Researcher: The target is the glutaredoxin-like protein from unclassified Coemansia.

Target sequence: MVAKRGAQRLMLTMFTHNRCQLCVHAKEALEHVRQQIPFDIKEVDIRKPGNEAWFEEYKHDVPVIHVNDEFLLWHRVDVAETVAKLQKIQESGSGQQSSAGPGDTRE

Starting binder, the first baseline: NLLSKEELKQIFYYYYKKLLEYFFNSGGQSKESHKEFKKKRKELIKIFKEVFKEYDDEYLDEVIEEVLLQ

Predicted starting complex, target first:
Amino acid sequence: MVAKRGAQRLMLTMFTHNRCQLCVHAKEALEHVRQQIPFDIKEVDIRKPGNEAWFEEYKHDVPVIHVNDEFLLWHRVDVAETVAKLQKIQESGSGQQSSAGPGDTRE
Amino acid sequence: NLLSKEELKQIFYYYYKKLLEYFFNSGGQSKESHKEFKKKRKELIKIFKEVFKEYDDEYLDEVIEEVLLQ
């Protein structure tokens, strides 16, 4: 039995639109990242009907990348930096840390 | 001696690019850095409009949006 117990699945969402040059570079960089750390990825076209909230939020800043529904990075994808960020997320289990409410500090 | 739309776009782009470079060189790509960048972009737009207030506001909005949607 190969039950994947407690493993952190990295699920990336890349917010894009058509013919974005930085988005093309980001896709290429993410393929290099995947060679070092596994993840699943889906693309969200912010111009598609139903994505109006994402369009208003990210239209000037694509590509924007989330991991496990949390903001990871925007605009430029550096392979080494992205690998390091994803590794830290896996090590900390931070996919569960969705709320650092107002006043939440590490004093 | 009014500037063309393309000249206004070049001026706005120059400062917009400088803002981007500042944030990537100093603040990185965090969520917090992105929020601060958006605030500074709004400030840049306000300054640009004040500097070029002899132009129609709607015209300046076109200049700005064309640069931002590049």

Modeller: Both the complexes and the binding outcomes discussed here are computed from models, not measured.

Researcher: Trial 1 swaps K31F/K38R/R41E, all on the binder's helix 2. Is the variant predicted to be a stronger binder than the baseline, or a weaker one?

Modeller: In the baseline, K31 lies against the target's F71, K38's side chain hydrogen-bonds to the backbone of the target's E57, and R41 touches the target's H60 and forms a salt bridge with its D61. The variant is predicted to be a much weaker binder, so the start stays the baseline. The model no longer places these residues reliably, so there are no new contacts to read. R41E probably hurts, since it points a negative charge towards a negative D61, but the three swaps aren't separated.

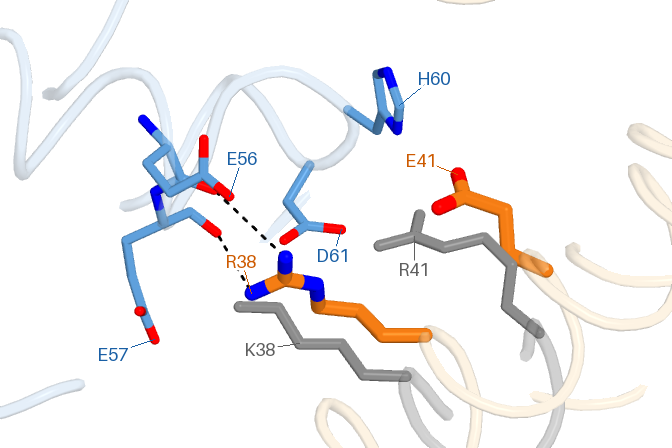
K38R and R41E near the target's E56, E57, H60 and D61, with old side chains gray, new ones orange and target residues blue. Only one of the repeated predictions is pictured each time, with dashes for its possible hydrogen bonds; only those that persist from model to model count as bonds in the text.

Researcher: Trial 2 swaps K31F/L68K. K31 sits by the target's F71, and L68, on helix 3, rests on the target's H60. Could this give a tighter hold?

Modeller: No, a looser hold is predicted, and the baseline stands. F31 still meets F71, and K68 even adds a hydrogen bond to H60. The binder's K38 gains a salt bridge with the target's E57. However, F24 loses the target's W74 and R41 loses H60. Those losses may outweigh the gains, though neither swap can be blamed alone.

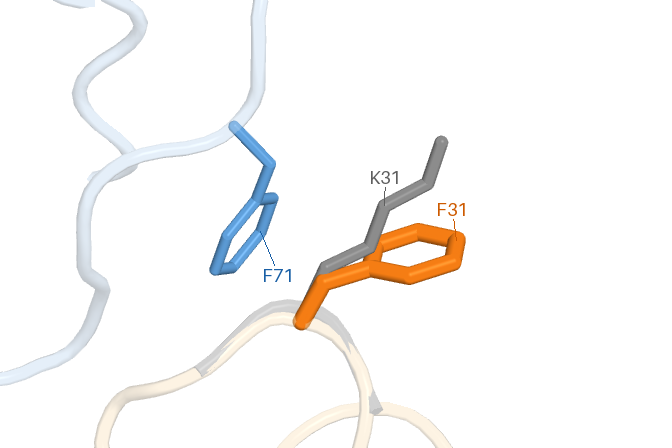
K31F beside the target's F71.

Researcher: Trial 3 swaps L2K/S33A/L68F. What is the impact on the bound state?

Modeller: Only L68 has a steady partner to begin with, the target's H60; L2, in a loop, and S33, on helix 2, have none. The bound state is predicted to be destabilised, and the start remains the baseline. F68 still covers H60, and the other two positions still touch nothing steadily. The contacts don't explain this loss.

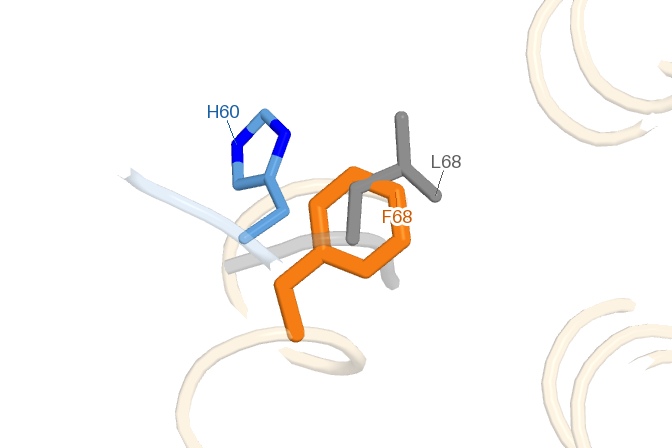
L68F against the target's H60.

Researcher: Trial 4 swaps H34L/L69M. Is that likely to make the binder stickier?

Modeller: H34, mid-helix 2, nestles among the target's Y58, D61, F71 and W74 and hydrogen-bonds to D61. L69, near the end of helix 3, meets H60. The prediction is yes, likely stickier, so this variant becomes the baseline. L34 gives up the hydrogen bond but keeps all four neighbours, while M69 reaches the target's H17 as well as H60. A greasy side chain probably suits the aromatic F71 and W74 better than histidine does, though M69 may share the credit.

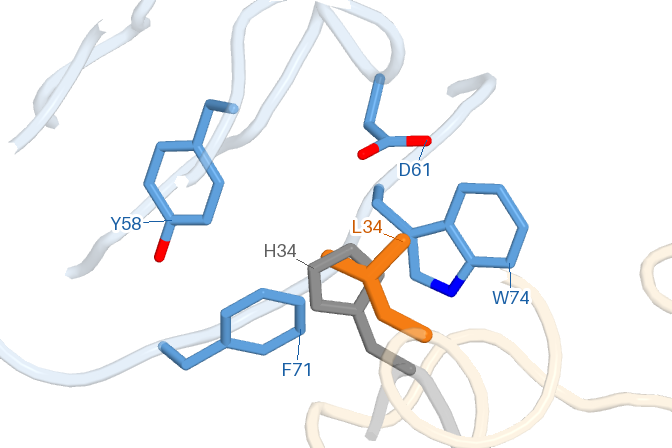
H34L among the target's Y58, D61, F71 and W74.

Researcher: Trial 5 swaps Y16F/L34F/Q70Y into the new baseline. True or false: it binds less tightly?

Modeller: Y16 only grazes the target's H60, Q70 only grazes its R19, and L34 fills the pocket just described. True, it is predicted to bind less tightly, and the baseline is unchanged. F34 keeps L34's four neighbours, but F16 and Y70 hold nothing steadily, and R41 loses H60. Phenylalanine may be too bulky at 34, though the companion swaps cloud that reading.

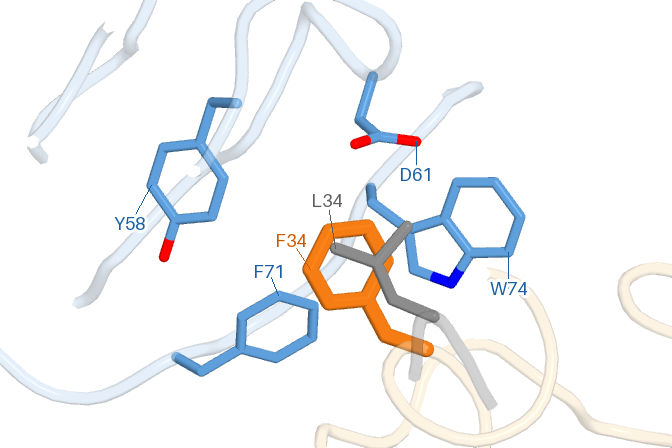
L34F among the target's Y58, D61, F71 and W74.

Researcher: Trial 6 swaps F24Y/R41D. Gain, loss or wash?

Modeller: F24, on helix 1, covers the target's H75 and R76; R41 touches H60 and pairs with D61. It's a predicted loss, and the baseline stays. Y24 keeps its neighbours and adds a hydrogen bond to H75, but D41 has no steady contact. K38 moves against D61, and L34 loses Y58. The likeliest reason is charge: an aspartate can't form R41's salt bridge with the acidic D61.

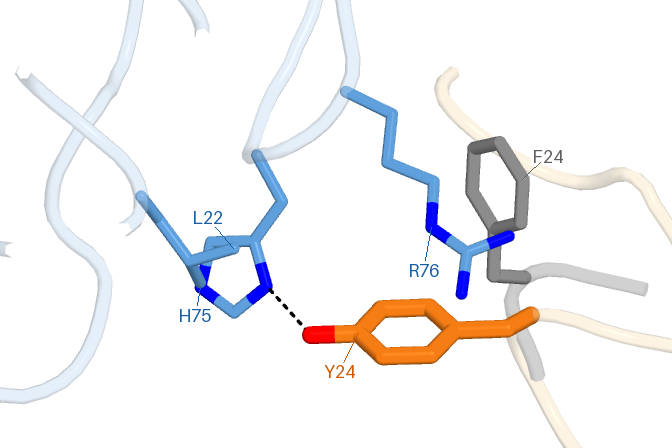
F24Y near the target's L22, H75 and R76.

Researcher: Trial 7 swaps F23V/F24I, neighbours on helix 1. Stronger or weaker than the baseline?

Modeller: F23 just brushes the target's W74, and F24 covers H75 and R76. The variant is predicted to be a stronger binder and becomes the baseline. V23 still only brushes W74. I24 gives up R76 but gains W74 and keeps H75, while the backbones of Q29 and S30, in the following loop, now hydrogen-bond to W74. The smaller side chains may let the binder settle closer here; which swap matters more is unknown.

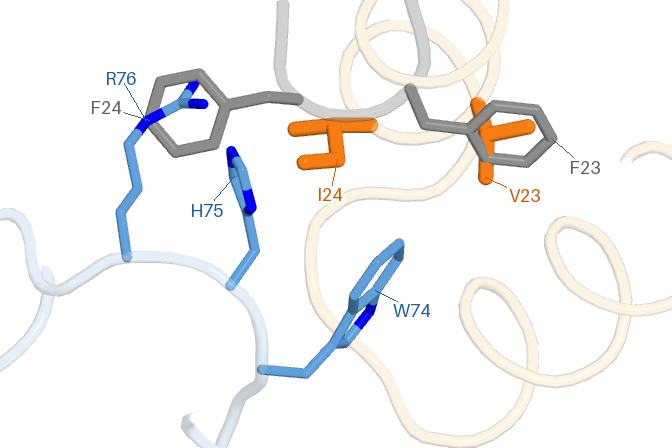
F24I and F23V near the target's W74, H75 and R76.

Researcher: Trial 8 swaps L20I/L34M. Could that tighten the hold?

Modeller: L20, on helix 1, covers the target's W74 and H75, and L34 keeps its four neighbours. No, the hold is predicted to stay similar, so the baseline stands. I20 keeps only H75, while M34 keeps all four of L34's contacts. E21 gains a salt bridge with the target's R76 and K38 one with D61, but Q29's backbone loses its bond to W74. These gains and losses plausibly cancel.

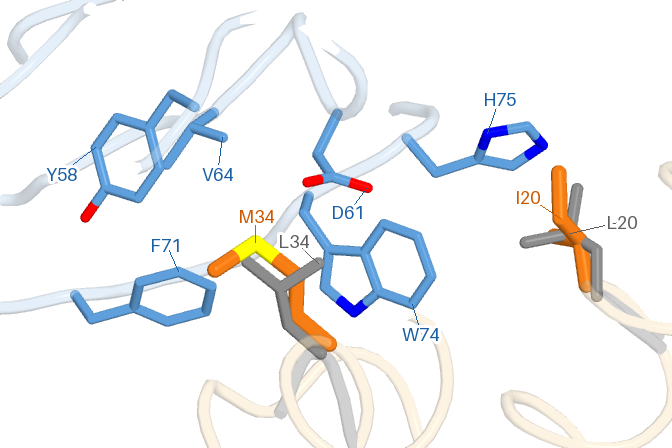
L34M and L20I near the target's Y58, D61, V64, F71, W74 and H75.

Researcher: Trial 9 swaps G27F/S30T/E36K. How is the bound state affected?

Modeller: G27, on helix 1, and E36, on helix 2, have no steady target contact; S30's backbone hydrogen-bonds to the target's W74. The bound state is predicted to be stabilised, and this variant becomes the baseline. T30 keeps the backbone bond, and F27 and K36 still touch nothing steadily. E21 gains a salt bridge with the target's R76, while Q29's backbone bond to W74 goes. The contacts explain this only partly; replacing a flexible glycine may firm up helix 1.

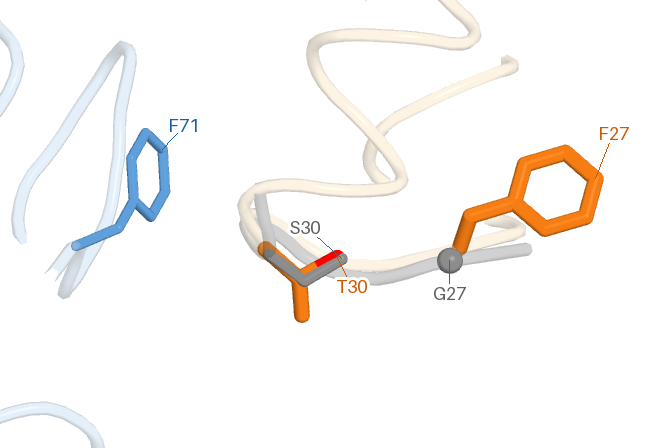
S30T and G27F near the target's F71.

Researcher: Trial 10 swaps E21D/N25I/L34A. Stickier?

Modeller: E21 pairs with the target's R76, N25 grazes R76, and L34 has its usual four neighbours. No, the variant is predicted to be far less sticky, and the baseline stays. D21 keeps the salt bridge, I25 holds nothing steadily, and A34 reaches only W74. The binder's K17 also ends up near the like-charged R76. Alanine is probably too small to fill the space at 34.

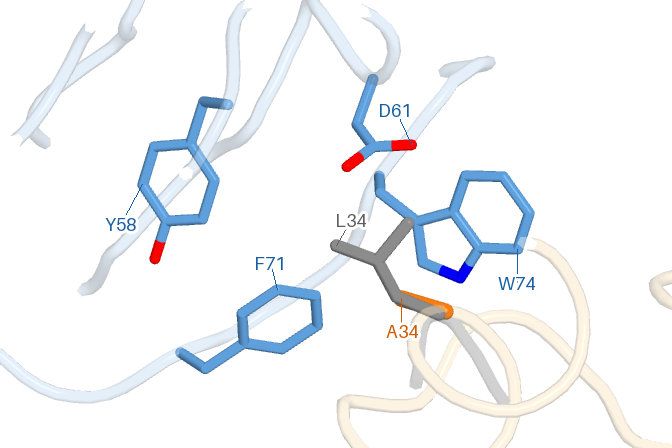
L34A among the target's Y58, D61, F71 and W74.

Researcher: Trial 11 swaps E21S/Q29L. True or false: it binds less tightly than the baseline?

Modeller: E21 pairs with the target's R76. Q29 lies on L73, and its side chain hydrogen-bonds to the backbone of W74 and R76. False; binding is predicted to be roughly equal, and the baseline stands. S21 touches nothing steadily, while L29 trades the hydrogen bonds for contact with W74. That greasy contact may make up for the lost polar ones.

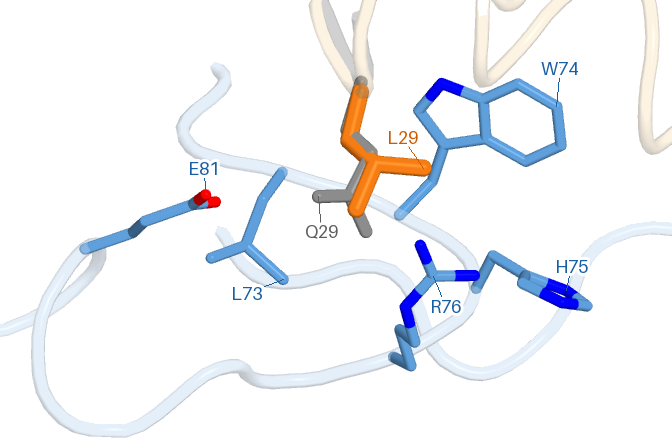
Q29L near the target's L73, W74, H75, R76 and E81.

Researcher: Trial 12 swaps Q29T/K38R/E66D. Gain, loss or wash?

Modeller: Q29 has the contacts just listed, K38's side chain bonds to E57's backbone, and E66, on helix 3, touches nothing steadily. A predicted wash; no new baseline. T29 lies on W74 and bonds to it backbone to backbone. R38 keeps K38's bond and adds salt bridges with the target's E57 and D61. R41's side chain gains a bond to H60's backbone, L34 loses Y58, and D66 remains idle. Arginine keeps the positive charge that suits this acidic patch.

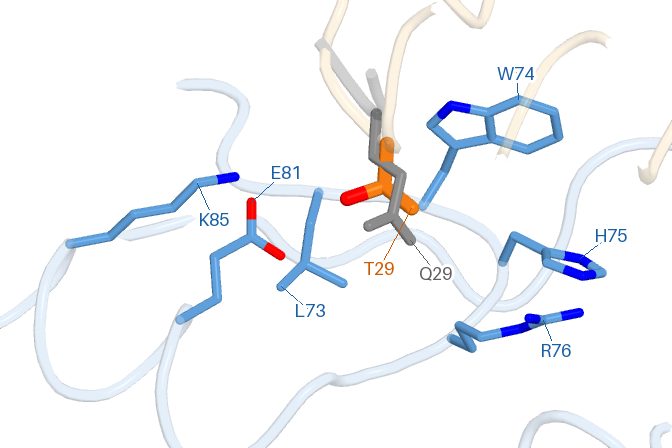
Q29T near the target's L73, W74, H75, R76, E81 and K85.

Researcher: Trial 13 swaps just Q29T/K38R. Stronger or weaker?

Modeller: The old contacts at both positions are as in trial 12. Neither; it is predicted to bind equivalently, and the baseline stays. T29, R38 and R41 make the same new contacts as before, and M69 adds the target's K59. Against that, E21 loses R76 and L34 loses Y58, so the changes probably balance. Leaving out E66D makes no visible difference.

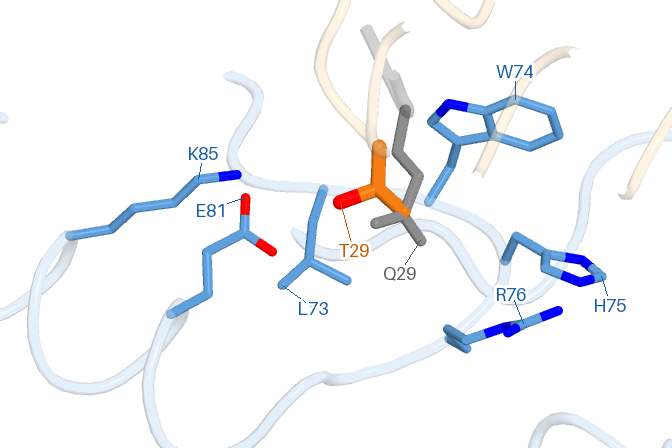
Q29T, without E66D, near the target's L73, W74, H75, R76, E81 and K85.

Researcher: Trial 14 swaps L34F/E65D. A tighter hold?

Modeller: L34 has its four neighbours, and E65, on helix 3, hydrogen-bonds to the target's H60. No, a looser hold is predicted, and the baseline is kept. F34 retains all four contacts, but D65 loses H60. Aspartate's shorter side chain may fall short, and F34's bulk may also cost something; the pair can't be split.

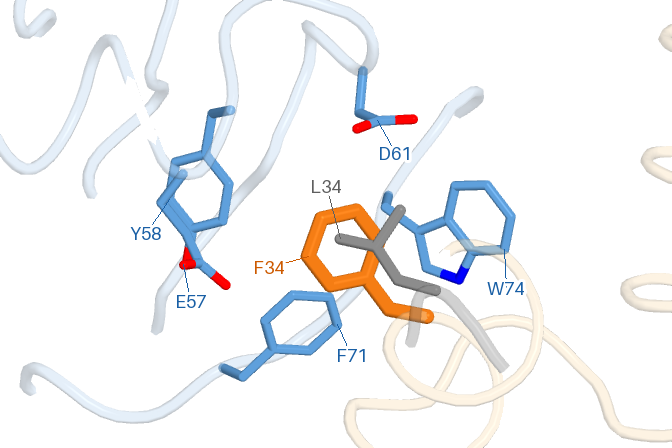
L34F near the target's E57, Y58, D61, F71 and W74.

Researcher: Trial 15 swaps I24F/L34H, restoring the starting residues at both positions. What happens to the bound state?

Modeller: I24 covers the target's W74 and H75; L34 sits in its pocket. The bound state is predicted to be strongly destabilised, so the baseline holds. F24 adds R76, and H34 keeps the four neighbours and regains the hydrogen bond to D61. More contacts, yet a worse result: the polar histidine is probably a poor match for the aromatic surroundings, though F24 may contribute.

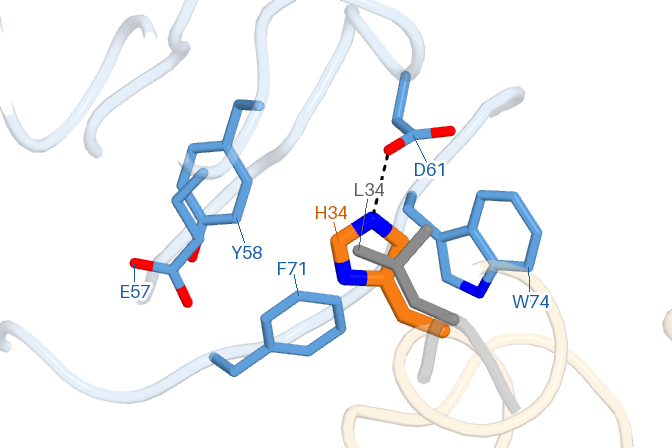
L34H near the target's E57, Y58, D61, F71 and W74.

Researcher: Trial 16 swaps S26K/Q29T/E43K. Stickier?

Modeller: S26, on helix 1, and E43, on helix 2, have no steady contact; Q29 has its usual ones. No, stickiness is predicted to be unchanged, and the baseline stays. K26 and K43 still touch nothing steadily, T29 again bonds backbone to backbone with W74 and lies on it, and M69 gains the target's F55. Swaps that face away from the target would be expected to matter little.

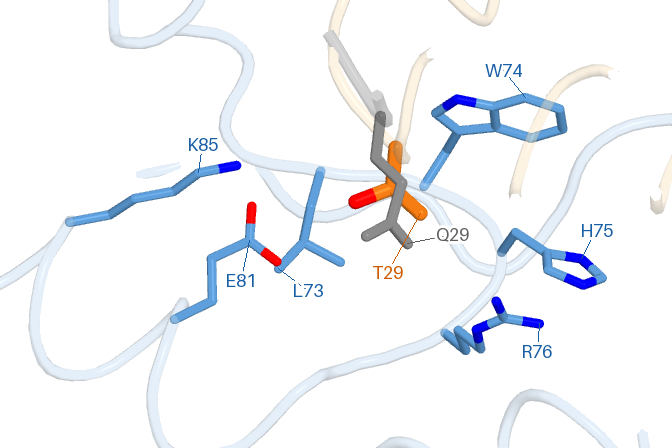
Q29T, alongside S26K and E43K, near the target's L73, W74, H75, R76, E81 and K85.

Researcher: So which design is best overall?

Modeller: The trial 9 variant, predicted to bind far better than the start. It carries F23V/F24I/G27F/S30T/H34L/E36K/L69M.

Final design: NLLSKEELKQIFYYYYKKLLEYVINSFGQTKESLKKFKKKRKELIKIFKEVFKEYDDEYLDEVIEEVLMQ

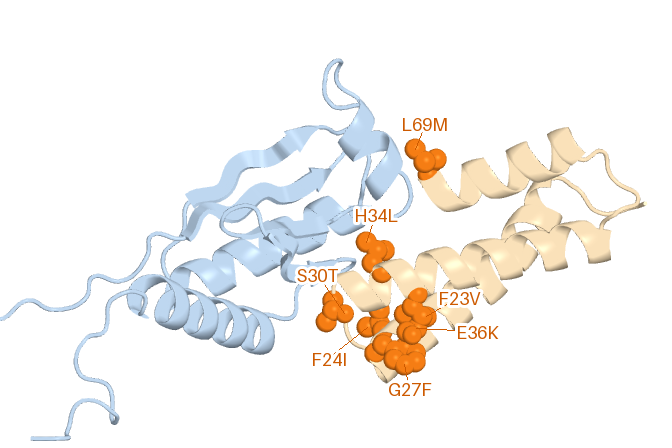
The whole final complex, target pale blue and binder pale orange, with side chains that differ from the start as orange spheres.

Researcher: What does this target want from a binder?

Modeller: The predictions favor a mid-sized, greasy residue at binder position 34, against the target's Y58, D61, F71 and W74. Leucine does best, methionine looks equivalent, and histidine, phenylalanine and alanine all appear in weaker variants. Position 24 seems to prefer isoleucine to an aromatic, and leucine or isoleucine serves at 20; both cover the W74 and H75 area.

Beside the target's acidic D61, keep R41: both acidic replacements come with losses. Position 38 wants a positive charge, and lysine or arginine will do. At the target's H60, keep E65 and L68, since every variant changing either is weaker, though always with other swaps present. K31F also appears only in losing combinations.

Position 29 is forgiving: glutamine, leucine and threonine all work next to W74. E21's salt bridge with R76 looks helpful but dispensable. Above all, avoid judging by contact alone: a swap can keep its neighbours, or even add a hydrogen bond, and still be predicted to bind worse.